Target, a pyridoxamine 5'-phosphate oxidase family protein from Bacteroidota (possibly a single domain of it): MLGELSISEIETVLTNNVVGRLGAHADGKIYIVPVTYVYETGVVYGHTTEGLKIELLRKNPHCCFEVDEIKAIANWQSVIAWGWFEEVKGTEADKVLEKISARLLPLLPSETSYAARMGPTSAGRTSTQLGNSIVYRIVLTEKTGRYER

Starting antibody Fv: VH: EVQLQESGPSLVKPSQTLSLTCSVTGDSVTNLLWSWIRKFPGNKLEYMGYIRRDGKTIYHPSLKSRISITRDTSKNQYYLQLNSVTTEDTATYYCASLAGDVWGAGTTVTVSS VL: DIVLTQSPATLSVTPGDSVSLSCRASQSVGRDLHWYQQKSHESPRLLIKYASIRMSGIPSRFSGSGSGTDFTLSINSVETEDFGMYFCQQSNSHTDTFGGGTKLEIK

Structure prediction before any mutation:
């Protein structure tokens, strides 16, 4: 059976997952990459480094975001959302990094596996090991969801 | 559920150090971002600073030379220390989450000789 | 520091009136503007985050709007429990700041 997800089912898919796909487009180039994220009603939060997705999003902040749960060819659900990319700084960046760390720490087999890459925590590491991090949010304007069961 | 409770003296003499404690229950003091905010007579709110998960601190520039925010993970507490106080530091002091969704009840501190 | 200017300083209304409270930033804060209510002898209570997102448990008569430098908190049909102080706060810089507040009082 193919169908459309309800509003509450869309929110559940976004909330229950931490990996999605971010679609960016500028200058005739379309770029889709997996990203780790945290969702709070209407907003996707992420943390990344410099690269092509950020270059394109700075040129065109209107972007697409996708999350799915695929159990089998005929058993899946997916959400596609559109929104506006914003880089965050200052206290907002600290808040976003904390949200990401809080969501991901229970999923890690070791505290040191993700800590230096995902949050402001430095377990004996230098600031250069944290790298040039970019903290962002995507304010969603439209969401759709589909399934097959 | 996270709860915050301030404790410390209600009266401090000028030139002394104001020391306040925030007791955190319902979460670890190392898991979130914790701040100090004060409200002056006349209803002016001032954001004093916060401590990050990694233990680094961010302070309001006007207070940077006098303020220290620290924490003790074994007691699940974080602290405000404000040096060289004057009567202008008379205020109600709040501990709060950085997101602003959880606040302590506040403690009023008077700086007076 | 980013200065937030709230107006009016005092707003006297009758329950049932609809009101708008203004907050203007000295430079753009994007959507990083939040609204608090503080009643007498209580701690501040976060009503609206990121200009327009109502916190859980906040009545639907509260709404926020704006971005950049000009922001509005609207209360549709004020109730007696709504009287008190209202503050805006920005988090767009390393130094968060509050507005001077608007006192909402019974006429």
């Amino acid at each position: 059976m193919l169908g459309e997800l309800s509003i509450s089912e869309i929110e559940t898919v976004l909330t229950n997952n931490v990996v999605g796909r971010l679609g960016a487009h500028a200058d005739g180039k379309i770029y889709i990459v997996p990203v780790t994220y945290v969702y709070e009603t209407g907003v996707v939060y992420g943390h990344t480094t410099e690269g092509l997705k950020i270059e394109l999003l700075r040129k065109n902040p209107h972007c697409c975001f996708e999350v799915d749960e695929i159990k089998a060819i005929a058993n899946w659900q997916s959400v596609i959302a559109w929104g506006w990319f914003e880089e965050v700084k200052g206290t907002e960046a600290d808040k976003v990094l904390e949200k990401i760390s809080a969501r991901l720490l229970p999923l890690l087999p070791s505290e040191t596996s993700y800590a230096a890459r995902m949050g402001p925590t430095s377990a004996g590491r230098t600031s250069t090991q944290l790298g040039n991090s970019i903290v962002y949010r995507i304010v969603l304007t439209e969401k759709t969801g589909r399934y097959e069961r | 559920e996270v709860q915050l409770q301030e404790s410390g003296p209600s009266l401090v003499k000028p030139s002394q150090t104001l020391s306040l404690t925030c007791s955190v229950t319902g979460d670890s003091v190392t898991n979130l971002l914790w701040s100090w905010i004060r409200k002056f007579p006349g209803n002016k709110l001032e954001y004093m600073g916060y401590i990050r998960r990694d233990g680094k601190t961010i302070y309001h520039p006007s207070l940077k030379s006098r303020i220290s925010i620290t924490r003790d993970t074994s007691k699940n507490q974080y602290y405000l220390q404000l040096n060289s106080v004057t009567t202008e530091d008379t205020a109600t002091y709040y501990c709060a989450s950085l997101a602003g969704d959880v606040w302590g009840a506040g403690t009023t501190v008077t700086v007076s000789s | 520091d980013i200065v937030l200017t709230q107006s009016p300083a005092t707003l006297s209304v009758t329950p049932g009136d609809s009101v708008s409270l203004s907050c203007r930033a000295s430079q753009s804060v994007g959507r990083d503007l939040h609204w608090y209510q503080q009643k007498s002898h209580e701690s501040p209570r976060l009503l609206i985050k990121y200009a327009s997102i109502r916190m859980s448990g906040i009545p639907s008569r509260f709404s926020g709007s704006g971005s950049g430098t000009d922001f509005t908190l609207s209360i549709n049909s004020v109730e007696t429990e709504d009287f008190g102080m209202y503050f805006c706060q920005q988090s767009n810089s390393h130094t968060d700041t509050f507005g001077g507040g608007t006192k909402l009082e019974i006429k």

The site centers on a highly charged helical stretch of the target that includes T91, E92, D94, K95 and E98. Beside it lie the loop bearing K89 and G90 and strands presenting E40, V43, Y45, E86 and R137. Antibody residues carry the prefix H: or L: for the heavy or light chain and are numbered sequentially along each, while target residues have no prefix. At the start, the heavy chain lies mainly against D94, K95 and E98, and the light chain gathers around T91 and E92. Every structure here is a prediction, and every outcome is derived from such models without experimental measurement.

The first trial combines H:L32I with L:Y50F and ranks level with the starting design, which remains the current lead. In CDR-H1, the leucine has no lasting target contact and the isoleucine only grazes E98. In CDR-L2, removing the tyrosine hydroxyl costs a hydrogen bond to E92, but the ring rests against V43, E92 and R137. That bond appears dispensable, or else the ring's contacts compensate for it.

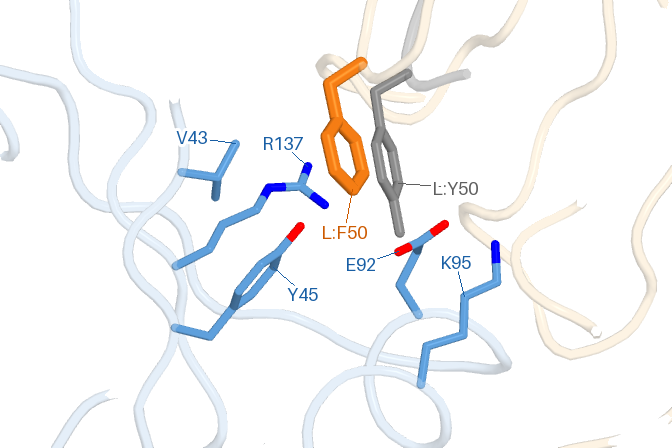
L:Y50F near V43, Y45, E92, K95 and R137, with the old side chain in gray, the new in orange and target residues in blue. These views use one predicted model apiece and draw its polar contacts as dashes; the text goes by what most predictions agree on, which may be fewer bonds.

H:G100N, in CDR-H3, is computed to be favorable and becomes the current lead. Neither glycine nor asparagine holds a steady contact with the target. The gains appear elsewhere: H:R53 forms a hydrogen bond to Y114, while L:Y50 meets V43 and bonds to Y45. Asparagine allows fewer backbone conformations than glycine, so it may act indirectly by shaping the loop.

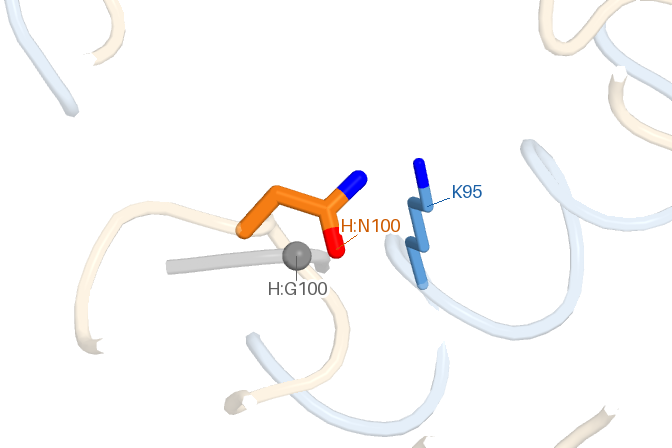
H:G100N with target residue K95.

Two CDR-L3 replacements, L:S91G and L:H94Y, are predicted to be tolerated but bring no advance and are set aside. Glycine gives up the serine's side-chain hydrogen bond to E92 while keeping the backbone bond, and L:H34 picks up a bond to that glutamate. Tyrosine lies against G90 as histidine does. H:R53 loses Y114 and L:Y50 loses some contact with E92, at no evident net cost.

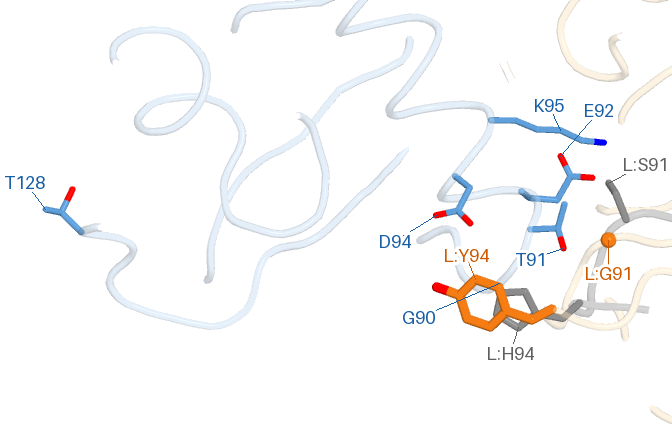
L:S91G and L:H94Y with G90, T91, E92, D94, K95 and T128.

Pairing L:H34G with L:R54S also leaves the ranking and the current lead unchanged. The histidine in CDR-L1 only brushes E92, a contact that glycine drops, and position L:54 skims T41 as either arginine or serine. Both side chains seem to contribute little in this pose.

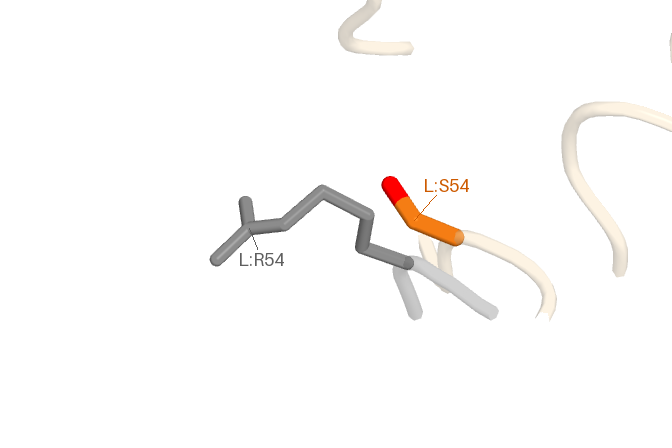
L:R54S, with no target residue near enough to draw.

The trial of H:R52S with L:I53Y ranks far worse and is rejected. In the current lead, H:R52 of CDR-H2 lightly touches D94 and T126, and L:I53 of CDR-L2 nestles against T41, G42 and V139. The variant yields no reliable binding geometry, so its contacts cannot be read. The ring may be too bulky for that patch, or the lost positive charge may matter near D94.

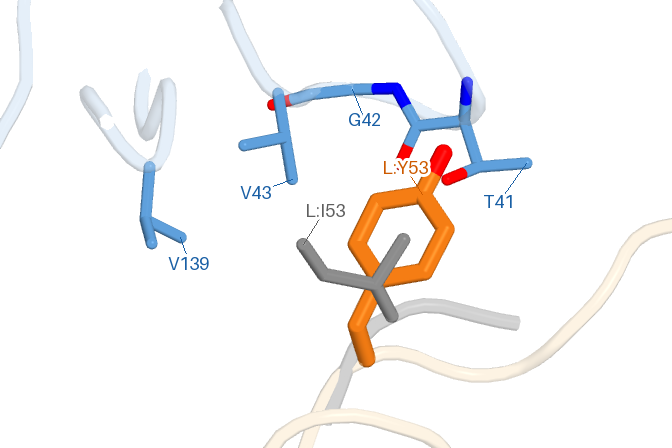
L:I53Y with T41, G42, V43 and V139.

H:W34L together with H:R53I is predicted to be advantageous, and both are carried forward. Position H:34 makes no steady target contact before or after. Isoleucine at H:53 keeps the contact with E98 but cannot hydrogen-bond to Y114. Around them the interface shifts: H:L33 gains a backbone hydrogen bond to E98, H:R52 settles against D94, and H:A99 takes over from H:L98 against K95. The light chain loses the L:D96 salt bridge to K95 and the L:I53 contact with V139. The heavy loops may sit better on the helix, although neither replacement can be credited alone.

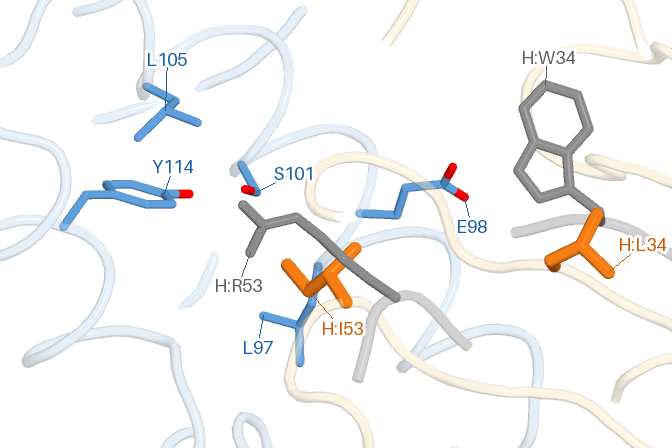
H:R53I and H:W34L with L97, E98, S101, L105 and Y114.

The combination of L:Y50T and L:N92D ranks better and becomes the current lead. The tyrosine touches V43, Y45, E92 and R137 and hydrogen-bonds to Y45 and E92, whereas threonine merely grazes R137. In CDR-L3, aspartate turns a glancing contact with K89 into a salt bridge. L:H34 now bonds to E92 and L:S91 makes a backbone bond with T91, while L:K49 loses its bond to Y45. Removing the ring may let the light chain close around T91 and E92.

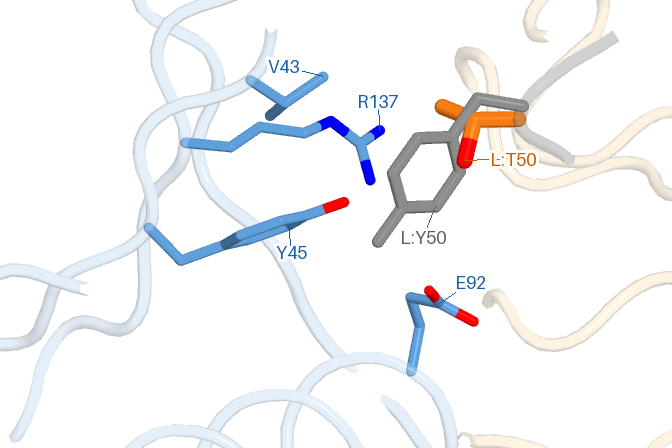
L:Y50T with V43, Y45, E92 and R137.

L:H34Y with L:D96T is computed to be unfavorable and is dropped. Tyrosine keeps the hydrogen bond to E92, presses against that residue and adds a bond to K95. Threonine in CDR-L3 still bonds to T91 but fits it less closely than aspartate, although L:S91 gains contact there. The contacts do not readily explain the decline. Crowding near E92 and the loss of a negative charge are both possible causes.

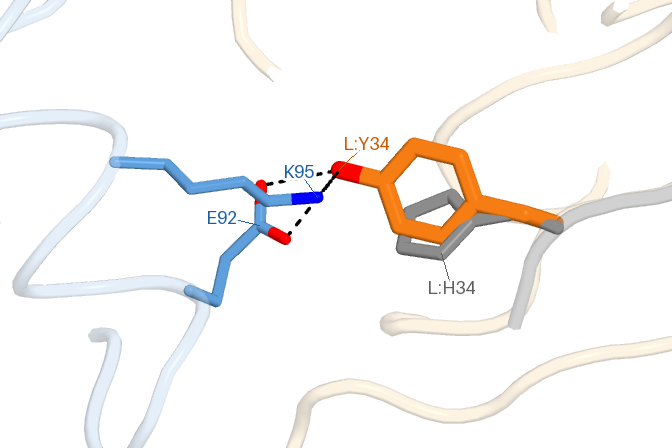
L:H34Y with E92 and K95.

The single replacement H:N31Y is predicted to be neutral and is not retained. The CDR-H1 asparagine just reaches E98, whereas tyrosine leans on L105. This hydrophobic contact at the edge of the site apparently adds little.

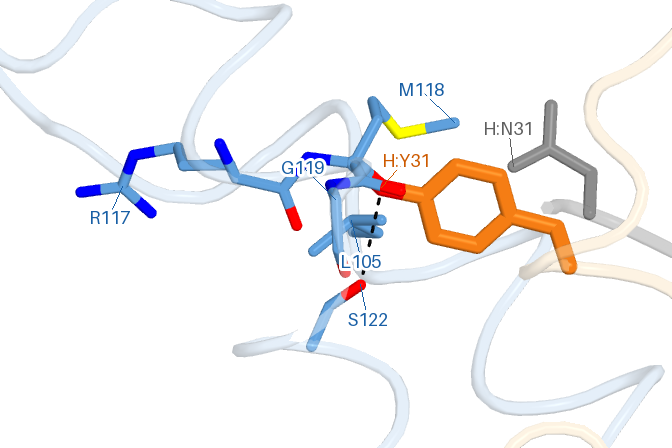
H:N31Y with L105, R117, M118, G119 and S122.

L:D92G ranks about the same as the current lead, which keeps its aspartate. Glycine gives up the salt bridge and only skims K89 and G90. The bridge therefore seems optional, which points to L:Y50T as the likelier source of the earlier gain, though that replacement is not tested alone.

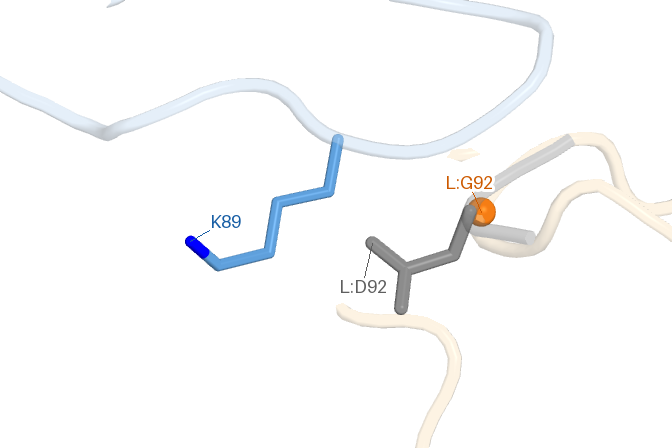
L:D92G with K89.

H:L33I with L:D32E ranks worse, and neither is kept. Isoleucine preserves the contact with D94 and the backbone bond to E98, but shifts from K95 toward E98. Glutamate in CDR-L1, like aspartate, forms a salt bridge with R137 while lying close to the like-charged E92. L:R31 also loses its close fit to E86. Both replacements conserve chemistry, which suggests that shape or length matters at one or both positions.

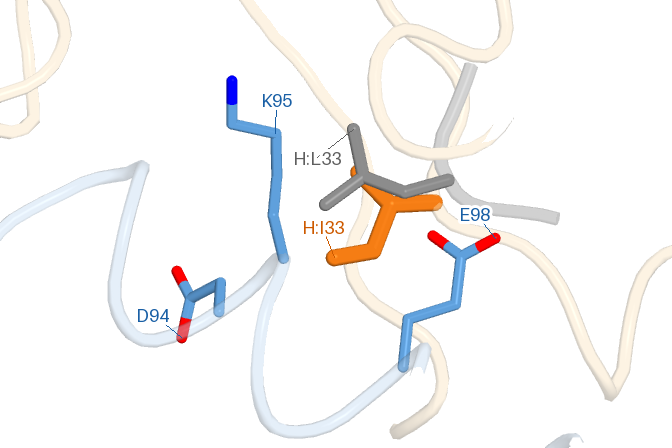
H:L33I with D94, K95 and E98.

Introducing H:I58W and L:R54Y is predicted to be tolerated, without displacing the current lead. Tryptophan in CDR-H2 has only the faint contact with D94 that isoleucine has, and L:54 stays clear of the target in either form. The larger rings seem to find no useful surface.

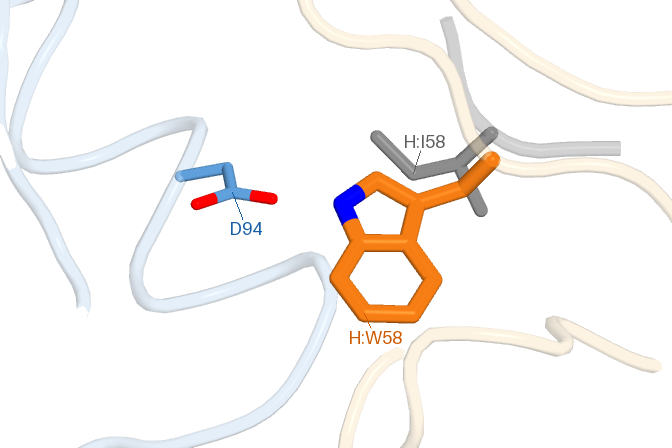
H:I58W with D94.

H:R52S, this time with the framework replacement L:K49L, is predicted to be severely damaging and is discarded. Serine loses the arginine's close contact and salt bridge with D94. Leucine abandons the lysine's salt bridge to E40 and only brushes Y45, though it also removes a like charge near K99. Both trials containing H:R52S fall steeply, which implicates the arginine, but each includes another plausible cause.

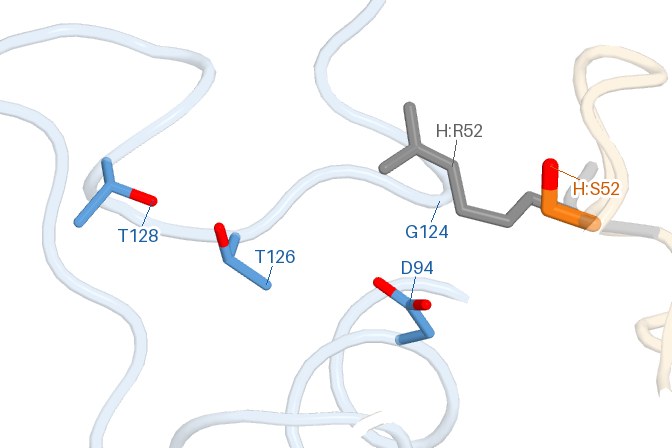
H:R52S with D94, G124, T126 and T128.

The pair H:L33R and L:H94R ranks far worse and is not adopted. Arginine at H:33 retains K95 and the backbone bond to E98 but leaves D94. H:Y50 and H:R52 also lose their close contact with D94, and the salt bridge disappears. Arginine at L:94 gives up the histidine's fit against G90 and its backbone bond to T91, although L:S91 gains one. A long cation beside K95 and H:R52 may disrupt the cluster around D94, but the two effects cannot be separated.

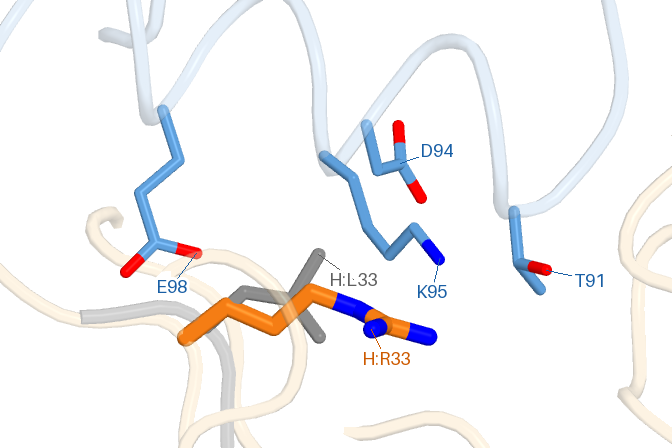
H:L33R with T91, D94, K95 and E98.

The best design overall carries H:W34L, H:R53I, H:G100N, L:Y50T and L:N92D. It ranks far better than the start, and its interface is predicted with confidence.

Final Fv: VH: EVQLQESGPSLVKPSQTLSLTCSVTGDSVTNLLLSWIRKFPGNKLEYMGYIRIDGKTIYHPSLKSRISITRDTSKNQYYLQLNSVTTEDTATYYCASLANDVWGAGTTVTVSS VL: DIVLTQSPATLSVTPGDSVSLSCRASQSVGRDLHWYQQKSHESPRLLIKTASIRMSGIPSRFSGSGSGTDFTLSINSVETEDFGMYFCQQSDSHTDTFGGGTKLEIK

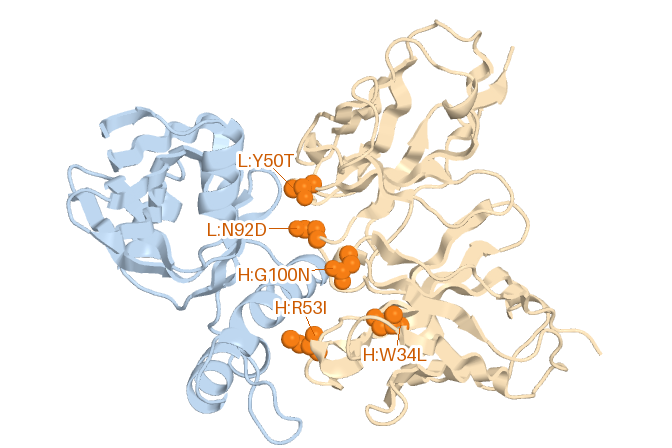
The final complex, with the target in pale blue, the antibody in pale orange and the side chains that differ from the start as orange spheres.

For this target, the predictions favor a binder that holds the helix from both sides. On the heavy chain, D94 is met by arginine at H:52, a hydrogen-bonding tyrosine at H:50 and leucine at H:33, while compact nonpolar residues at H:53 and H:99 lie against E98 and K95. On the light chain, polar residues at L:34, L:91, L:93, L:94 and L:96 engage T91 and E92, often through backbone bonds, and a small side chain at L:50 appears to suit that arrangement. Complementary charges line the rim, with L:K49 at E40, L:R31 at E86 and L:D32 at R137, whereas the bridge to K89 seems expendable.

The models give little reward for aromatic bulk at the periphery and disfavor variants that strip away the contacts around D94. Replacing H:L33 or H:R52 is the most consistent warning sign, and the partners in the unfavorable pairs, including L:K49L, L:I53Y and L:H94R, also warrant caution because none is tested alone.